# A minibinder for a helical face of a DUF1801 protein

The binder covers a surface formed by two helices and an adjoining loop of the target, a DUF1801 domain-containing protein from Planctomycetota. Leucines, a proline and a phenylalanine make a nonpolar patch, with polar side chains along one edge and lysines along another.

Target sequence: MAKAVLKSAKTKASVASFVNKQSPQQKKESKALVKIMREVTGSKPAMWGESLIGFGDVHLKYASGRELDWFKIGFSPRKNNLSLYVLCESPLVDSLLNQLGPHKRGKGCLYIRSLDIIDLTVLEKIIKLASKFKKGGCV

Starting binder, 65 residues: NENEEGLSPAERAKLRFIRMLMRIAANHYKTVMALKAQGADPRVIRAVTRMIDDLVERILELASQ

Backbone model:
């Protein structure tokens, strides 16, 4: 039941190389997100799996006794959108999402089509809150 | 679950206070939404937004201590 999502592992692949292979728009957006998330977390970016760029390292321990190494916050440029791993549960985050602009929510993920169509100041607040309060979150 | 086991009473009290501040900030955003829907003066909307920004910064500061 809850094991449909495959784990992604931290790799030694170059974030710069991955970002430089993206389309011009995705490269621009990825560089902006790396700058924001690096500054907010104080952590260097790292590749997780094939396409996830993560910041921070957390060790998660579930009630079952299972353990997982994961990133605190991150993102993945996709063909038609950006997947942002920046959600923590709170009424404040719910309110910020209402101010953000066009988006979709999935299981622990925030999806936007482009940074150009949302309020970046609002997104930065969401990212800052996630950097401090997100724990145990995953894709 | 936030894995709160092992927190001191002072740490739990700080988390409760932070959560209360988050609710206050969320309520101020509801005020901003209402002001926008009413076509209120943009300067009033900016003033309330600044109050929220200050509160969010306070929340983040407390979380860093």

All structures and outcomes here are computed, not measured, so real binding may differ.

At the start, the binder's helix 1 lies against target P91, L92, S95, L96, Q99 and F133, while helix 2 meets target K125, K128, L129, K132 and F133. Residues belong to the binder unless marked as the target's. Each mutant is built on and compared with the incumbent, the best design so far, and its swaps carry forward only if it takes that place.

## Helix 1 and the target's P91 to Q99 stretch

What does K36Y do to a lysine that hydrogen-bonds to target Q99? The mutant is predicted to bind more weakly. Y36 makes no lasting contact, perhaps because a rigid ring cannot place its polar tip where the flexible lysine does.

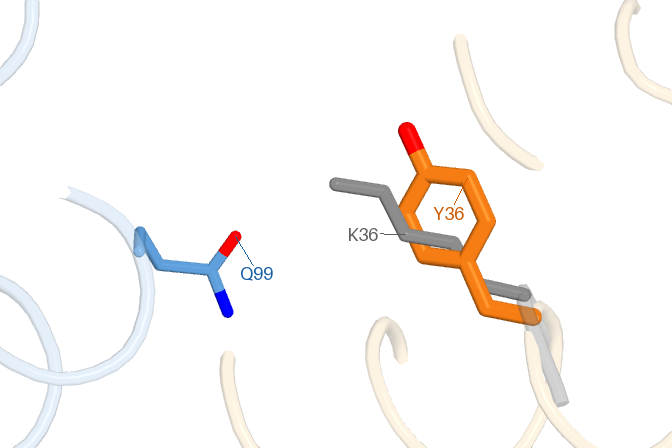
K36Y beside target Q99, with the old side chain gray, the new one orange and the target residue blue. Here and below, any dashes link polar atoms that lie close in one sampled model; the discussion ignores those that don't recur across predictions.

How does A26F fare, replacing an alanine that rests on target P91? It is strongly disfavored by the calculation. The binder can no longer be placed reliably, which suggests that a spot suited to a methyl group has no room for a ring.

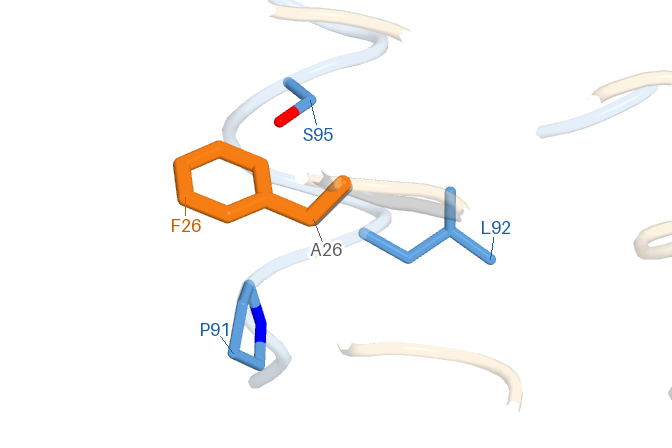
A26F, overlaid on the incumbent's pose, with target P91, L92 and S95.

What about A25I next door, where the alanine touches target L92? Predicted binding is much weaker, and no convincing arrangement of the complex emerges. Isoleucine is chemically a good partner for leucine, so its branched bulk is the likelier problem.

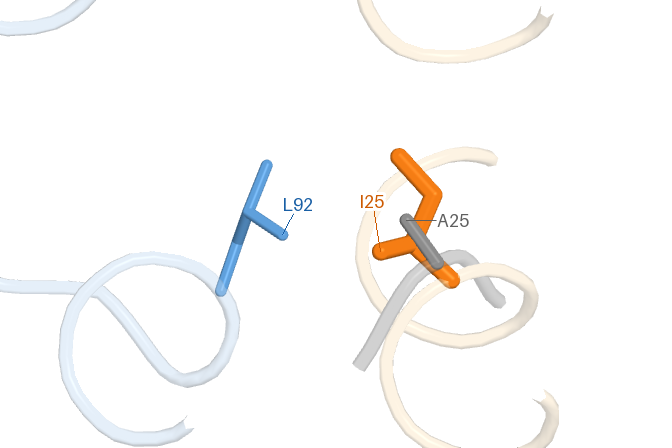
A25I, overlaid on the incumbent's pose, with target L92.

What happens with A25F/Y29H/E57W? In the incumbent, A25 touches target L92, Y29 lies across target L92, S95, L96 and Q99, and E57 grazes target K128. The mutant is inferior by the score. It docks differently, with F25 against target A9, G49, L52 and W70, H29 against target E50, and W57 against target K107 and G108. Fresh contacts need not mean a better interface, though no single swap can be blamed here.

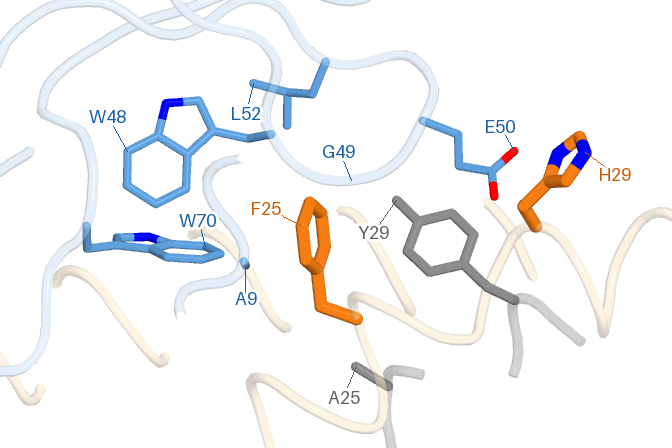
Y29H and A25F near target A9, W48, G49, E50, L52 and W70, with the incumbent overlaid on the mutant's pose.

## The rim and the middle of the interface

Does A10E/E61K/S64D make a difference? A10 and E61 have no stable partner, and S64 hydrogen-bonds to target K132. Predicted binding is about the same, so the incumbent stays. E10 and K61 remain free, while D64 forms a salt bridge with target K132. A charge pair at the rim may gain little over a hydrogen bond because water competes for both partners.

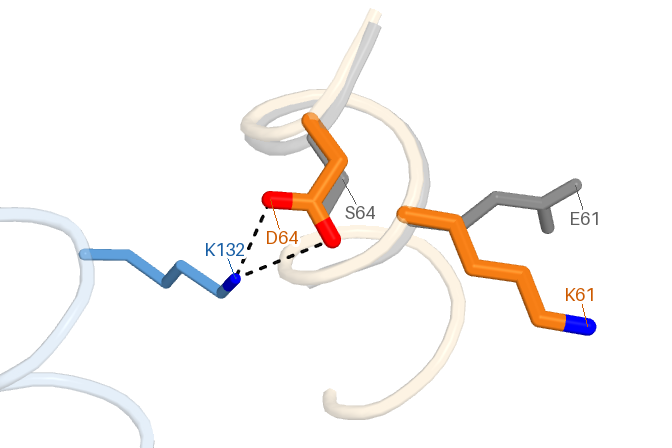
S64D and E61K with target K132.

How does A25Y work out in place of the alanine against target L92? It is expected to hurt greatly. The calculation finds no dependable placement for the binder, and as with isoleucine, crowding is a plausible cause.

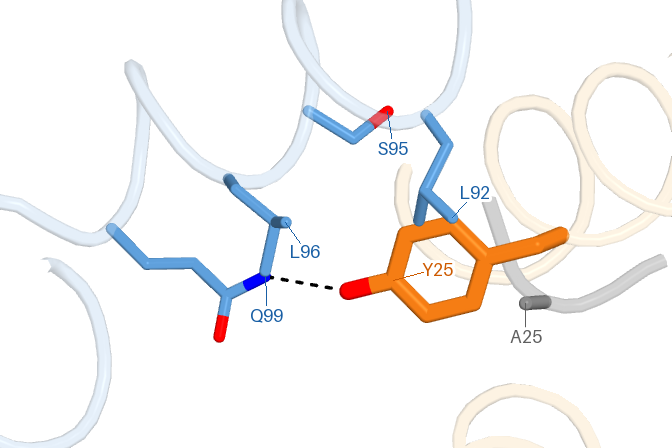
A25Y with target L92, S95, L96 and Q99.

What follows from R12K, at an arginine with no lasting target contact? The prediction hardly moves, and the swap is not kept. Lysine retains the positive charge and likewise leaves the target alone, so the interface probably sees no difference.

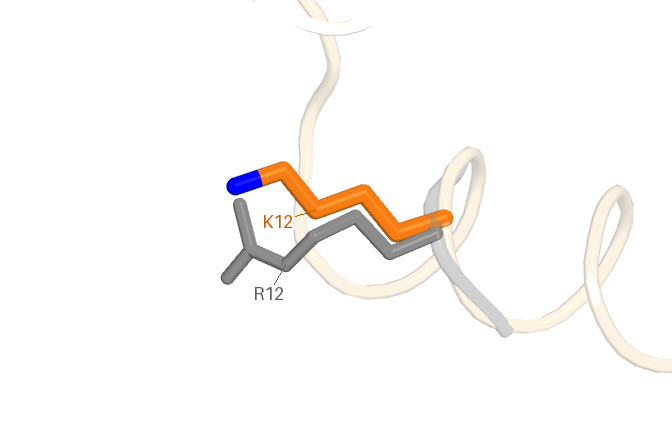
R12K, with no target residue near enough to draw.

## Where the two helices meet the target

What does I52Y do at a helix 2 position with no steady hold on the target? The mutant is predicted to bind far more tightly and becomes the incumbent. Y52 presses against target S95 and hydrogen-bonds to target S95 and Q99. Tyrosine probably suits this polar edge because it reaches farther than isoleucine and ends in a hydroxyl.

The binder also shifts, which may contribute. L15 now meets target F133, L60 reaches target K125, and E57 takes over from D53 in the salt bridge to that lysine. Meanwhile, Y29 leaves target L92 and L96.

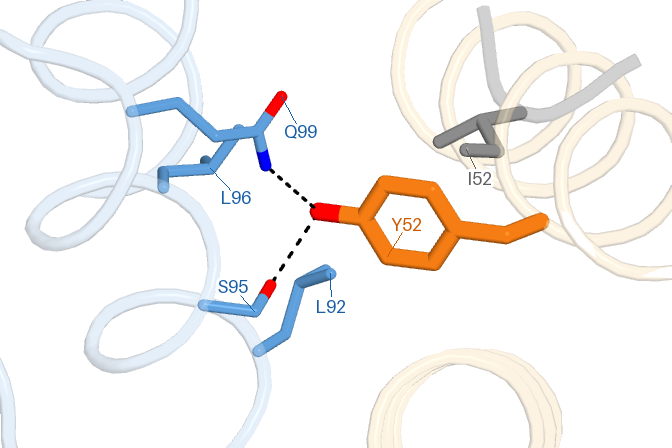
I52Y with target L92, S95, L96 and Q99.

With Y52 in place, what is the effect of A63R, at an alanine lying against target K132? Predicted binding is far weaker. The binder adopts another pose, in which R63 touches target D116 and hydrogen-bonds to the backbone of target D116 and I118. A long, positive side chain may be unwelcome beside the target's lysines for both its size and its charge.

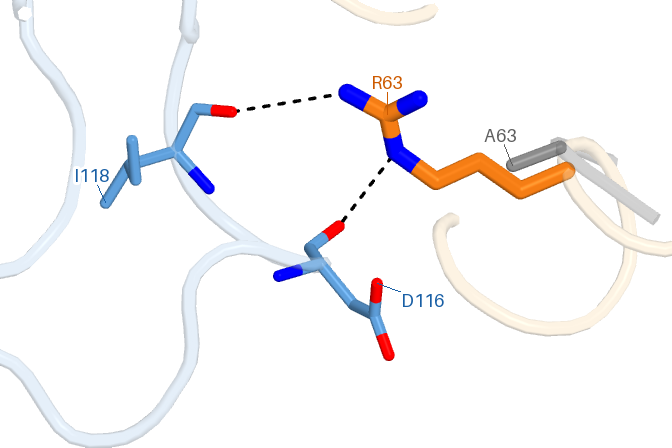
A63R near target D116 and I118, with the incumbent overlaid on the mutant's pose.

What if A26G removes the methyl group that rests on target P91? The mutant is about level by the score and is not carried forward. G26 only brushes target P91 and L92. Elsewhere L15 meets target K132, M22 meets target L129, and S64 hydrogen-bonds to target K128. Either these contacts compensate, or staying small matters more at position 26 than the methyl itself.

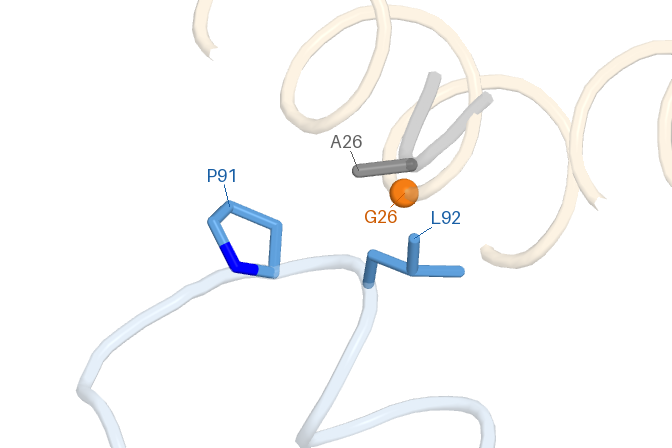
A26G with target P91 and L92.

How does N1G/E2W/A63E compare? Beforehand, N1 grazes target K61, E2 forms a salt bridge with target K135, and A63 touches target K132. The combination is disfavored by the calculation. G1 has no stable contact, W2 lies against target F133 and hydrogen-bonds to the backbone of target E89, and E63 scarcely reaches target K132. N3 also picks up target K135, and M22 target P91. The lost salt bridge and looser fit at position 63 may outweigh these gains, but the swaps cannot be judged separately.

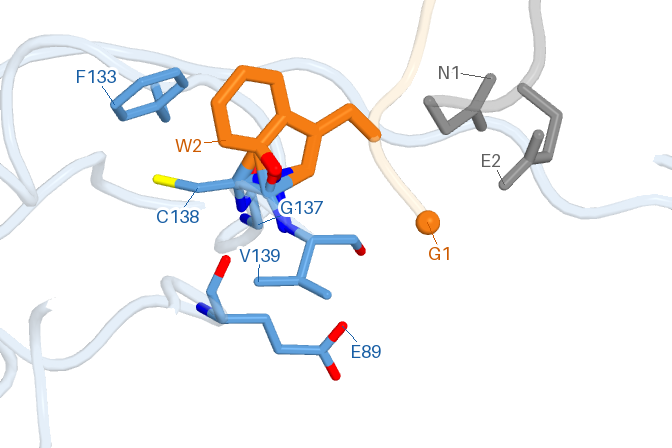
E2W and N1G near target E89, F133, G137, C138 and V139, with the incumbent overlaid on the mutant's pose.

What comes of I45V/T49K/E57D? Neither I45 nor T49 holds the target steadily, while E57 pairs with target K125. The mutant is superior by the score, and all three swaps join I52Y in the new incumbent. V45 stays free, K49 hydrogen-bonds to target Q99, and D57 keeps the salt bridge. In addition, M22 meets target P91 and Y29 hydrogen-bonds to target N98. Lysine's long reach to the polar edge is a plausible contributor, although no mutant isolates it.

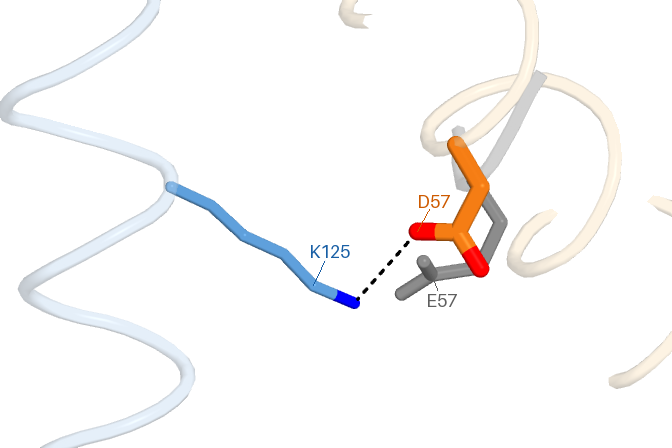
E57D with target K125.

## The nonpolar patch and its surroundings

What does A25E do, now that the alanine only skims target L92? The mutant is predicted to bind much more weakly. E25 presses on target L92 and M22 gains target L129, but I59 loses its contact with target L92. Extra bulk is again a likely cause, perhaps compounded by the cost of taking a charge out of water and setting it against a leucine.

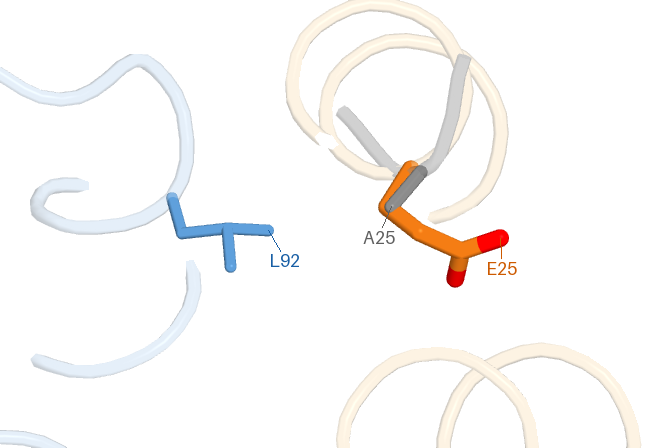
A25E with target L92.

How does N1K/L60D/A63E turn out? N1 has no stable partner, L60 nestles among target K125, K128 and L129, and A63 touches target K132 and F133. These swaps are expected to hurt badly, and they leave the binder's placement uncertain. Acids might seem a match for lysines, but a lysine also has a hydrocarbon stem that nonpolar residues can lie against. Losing such packing may explain the result, although the swaps' separate shares are unknown.

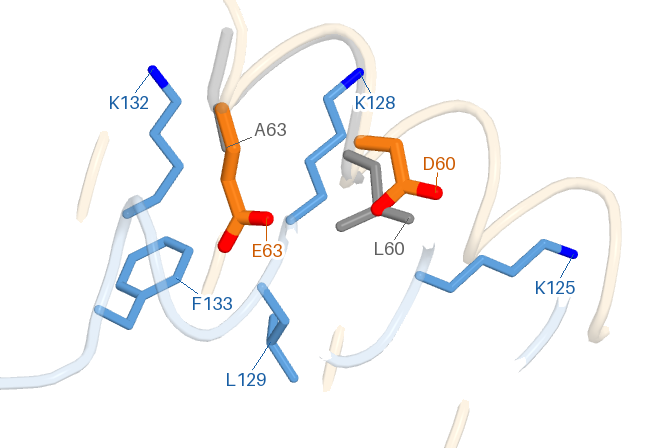
L60D and A63E, overlaid on the incumbent's pose, with target K125, K128, L129, K132 and F133.

Where does A26L stand against the alanine on target P91? Predicted binding is weaker. L26 makes only glancing contact with target P91, L92 and S95, while L15 loses target F133 and Y29 loses its hydrogen bond to target N98. The larger residue probably props the helix away, which fits the glycine and phenylalanine results too.

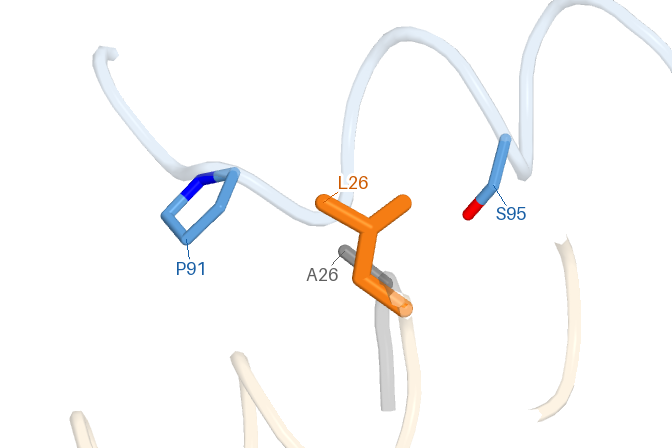
A26L with target P91 and S95.

What is the result of A10E/R12K/D54N, at positions without lasting target contacts? Predicted binding is essentially unchanged, and the incumbent stays. None of the new side chains engages the target, which probably explains why the altered charges matter so little.

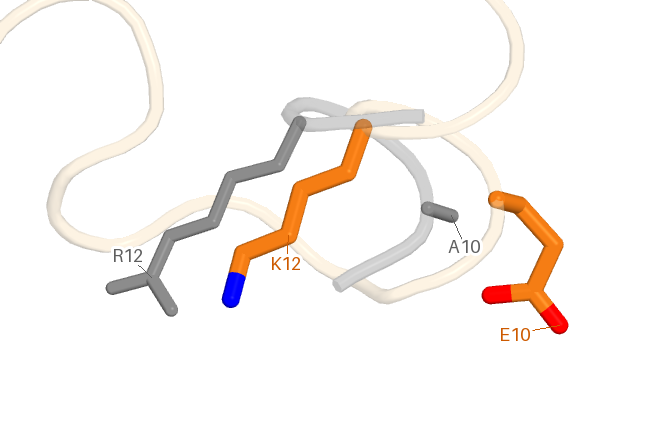
A10E and R12K, with no target residue near enough to draw.

## The whole interface

The best design overall is I45V/T49K/I52Y/E57D. It is predicted to bind far more tightly than the starting binder, and its interface is modelled with confidence.

Final sequence: NENEEGLSPAERAKLRFIRMLMRIAANHYKTVMALKAQGADPRVVRAVKRMYDDLVDRILELASQ

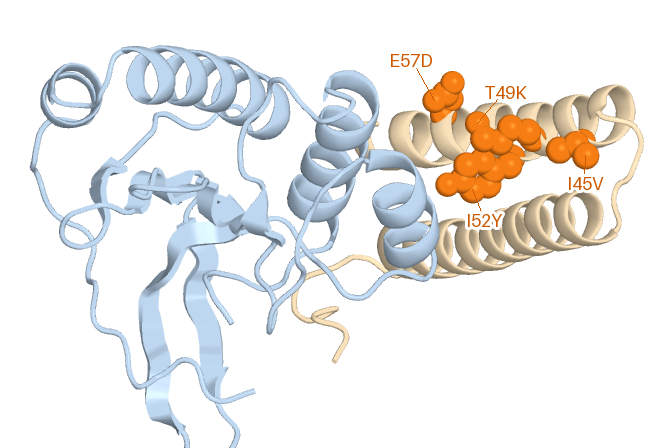
The final complex, with the target pale blue, the binder pale orange and the side chains that differ from the start as orange spheres.

The predictions favor a binder that covers the target's central patch with nonpolar side chains. On helix 1, L15 meets target F133 and M22 spans target P91, L92 and F133. On helix 2, V56 and I59 cover target L92, L60 sits among target K125, K128 and L129, and A63 fits against target K132 and F133.

Around this patch, they favor polar groups with enough reach. The clearest case is tyrosine at position 52, which hydrogen-bonds to target S95 and Q99. Y29 bonds to target N98, K49 bonds to target Q99, and an acid at position 57 pairs with target K125, though none of these is tested alone. At the target's loop, R19 bonds to the backbone of target E89 and R23 leans on target P91.

The calculation favors keeping alanine at position 25 and alanine or glycine at 26. It disfavors larger residues at either site, arginine at 63 and, in the starting design, tyrosine in place of K36. Acids at 60 and 63 are also suspect, on the weaker evidence of combined swaps. The swaps tried at positions 10, 12, 54 and 61, which have no steady target contact, are expected to make little difference.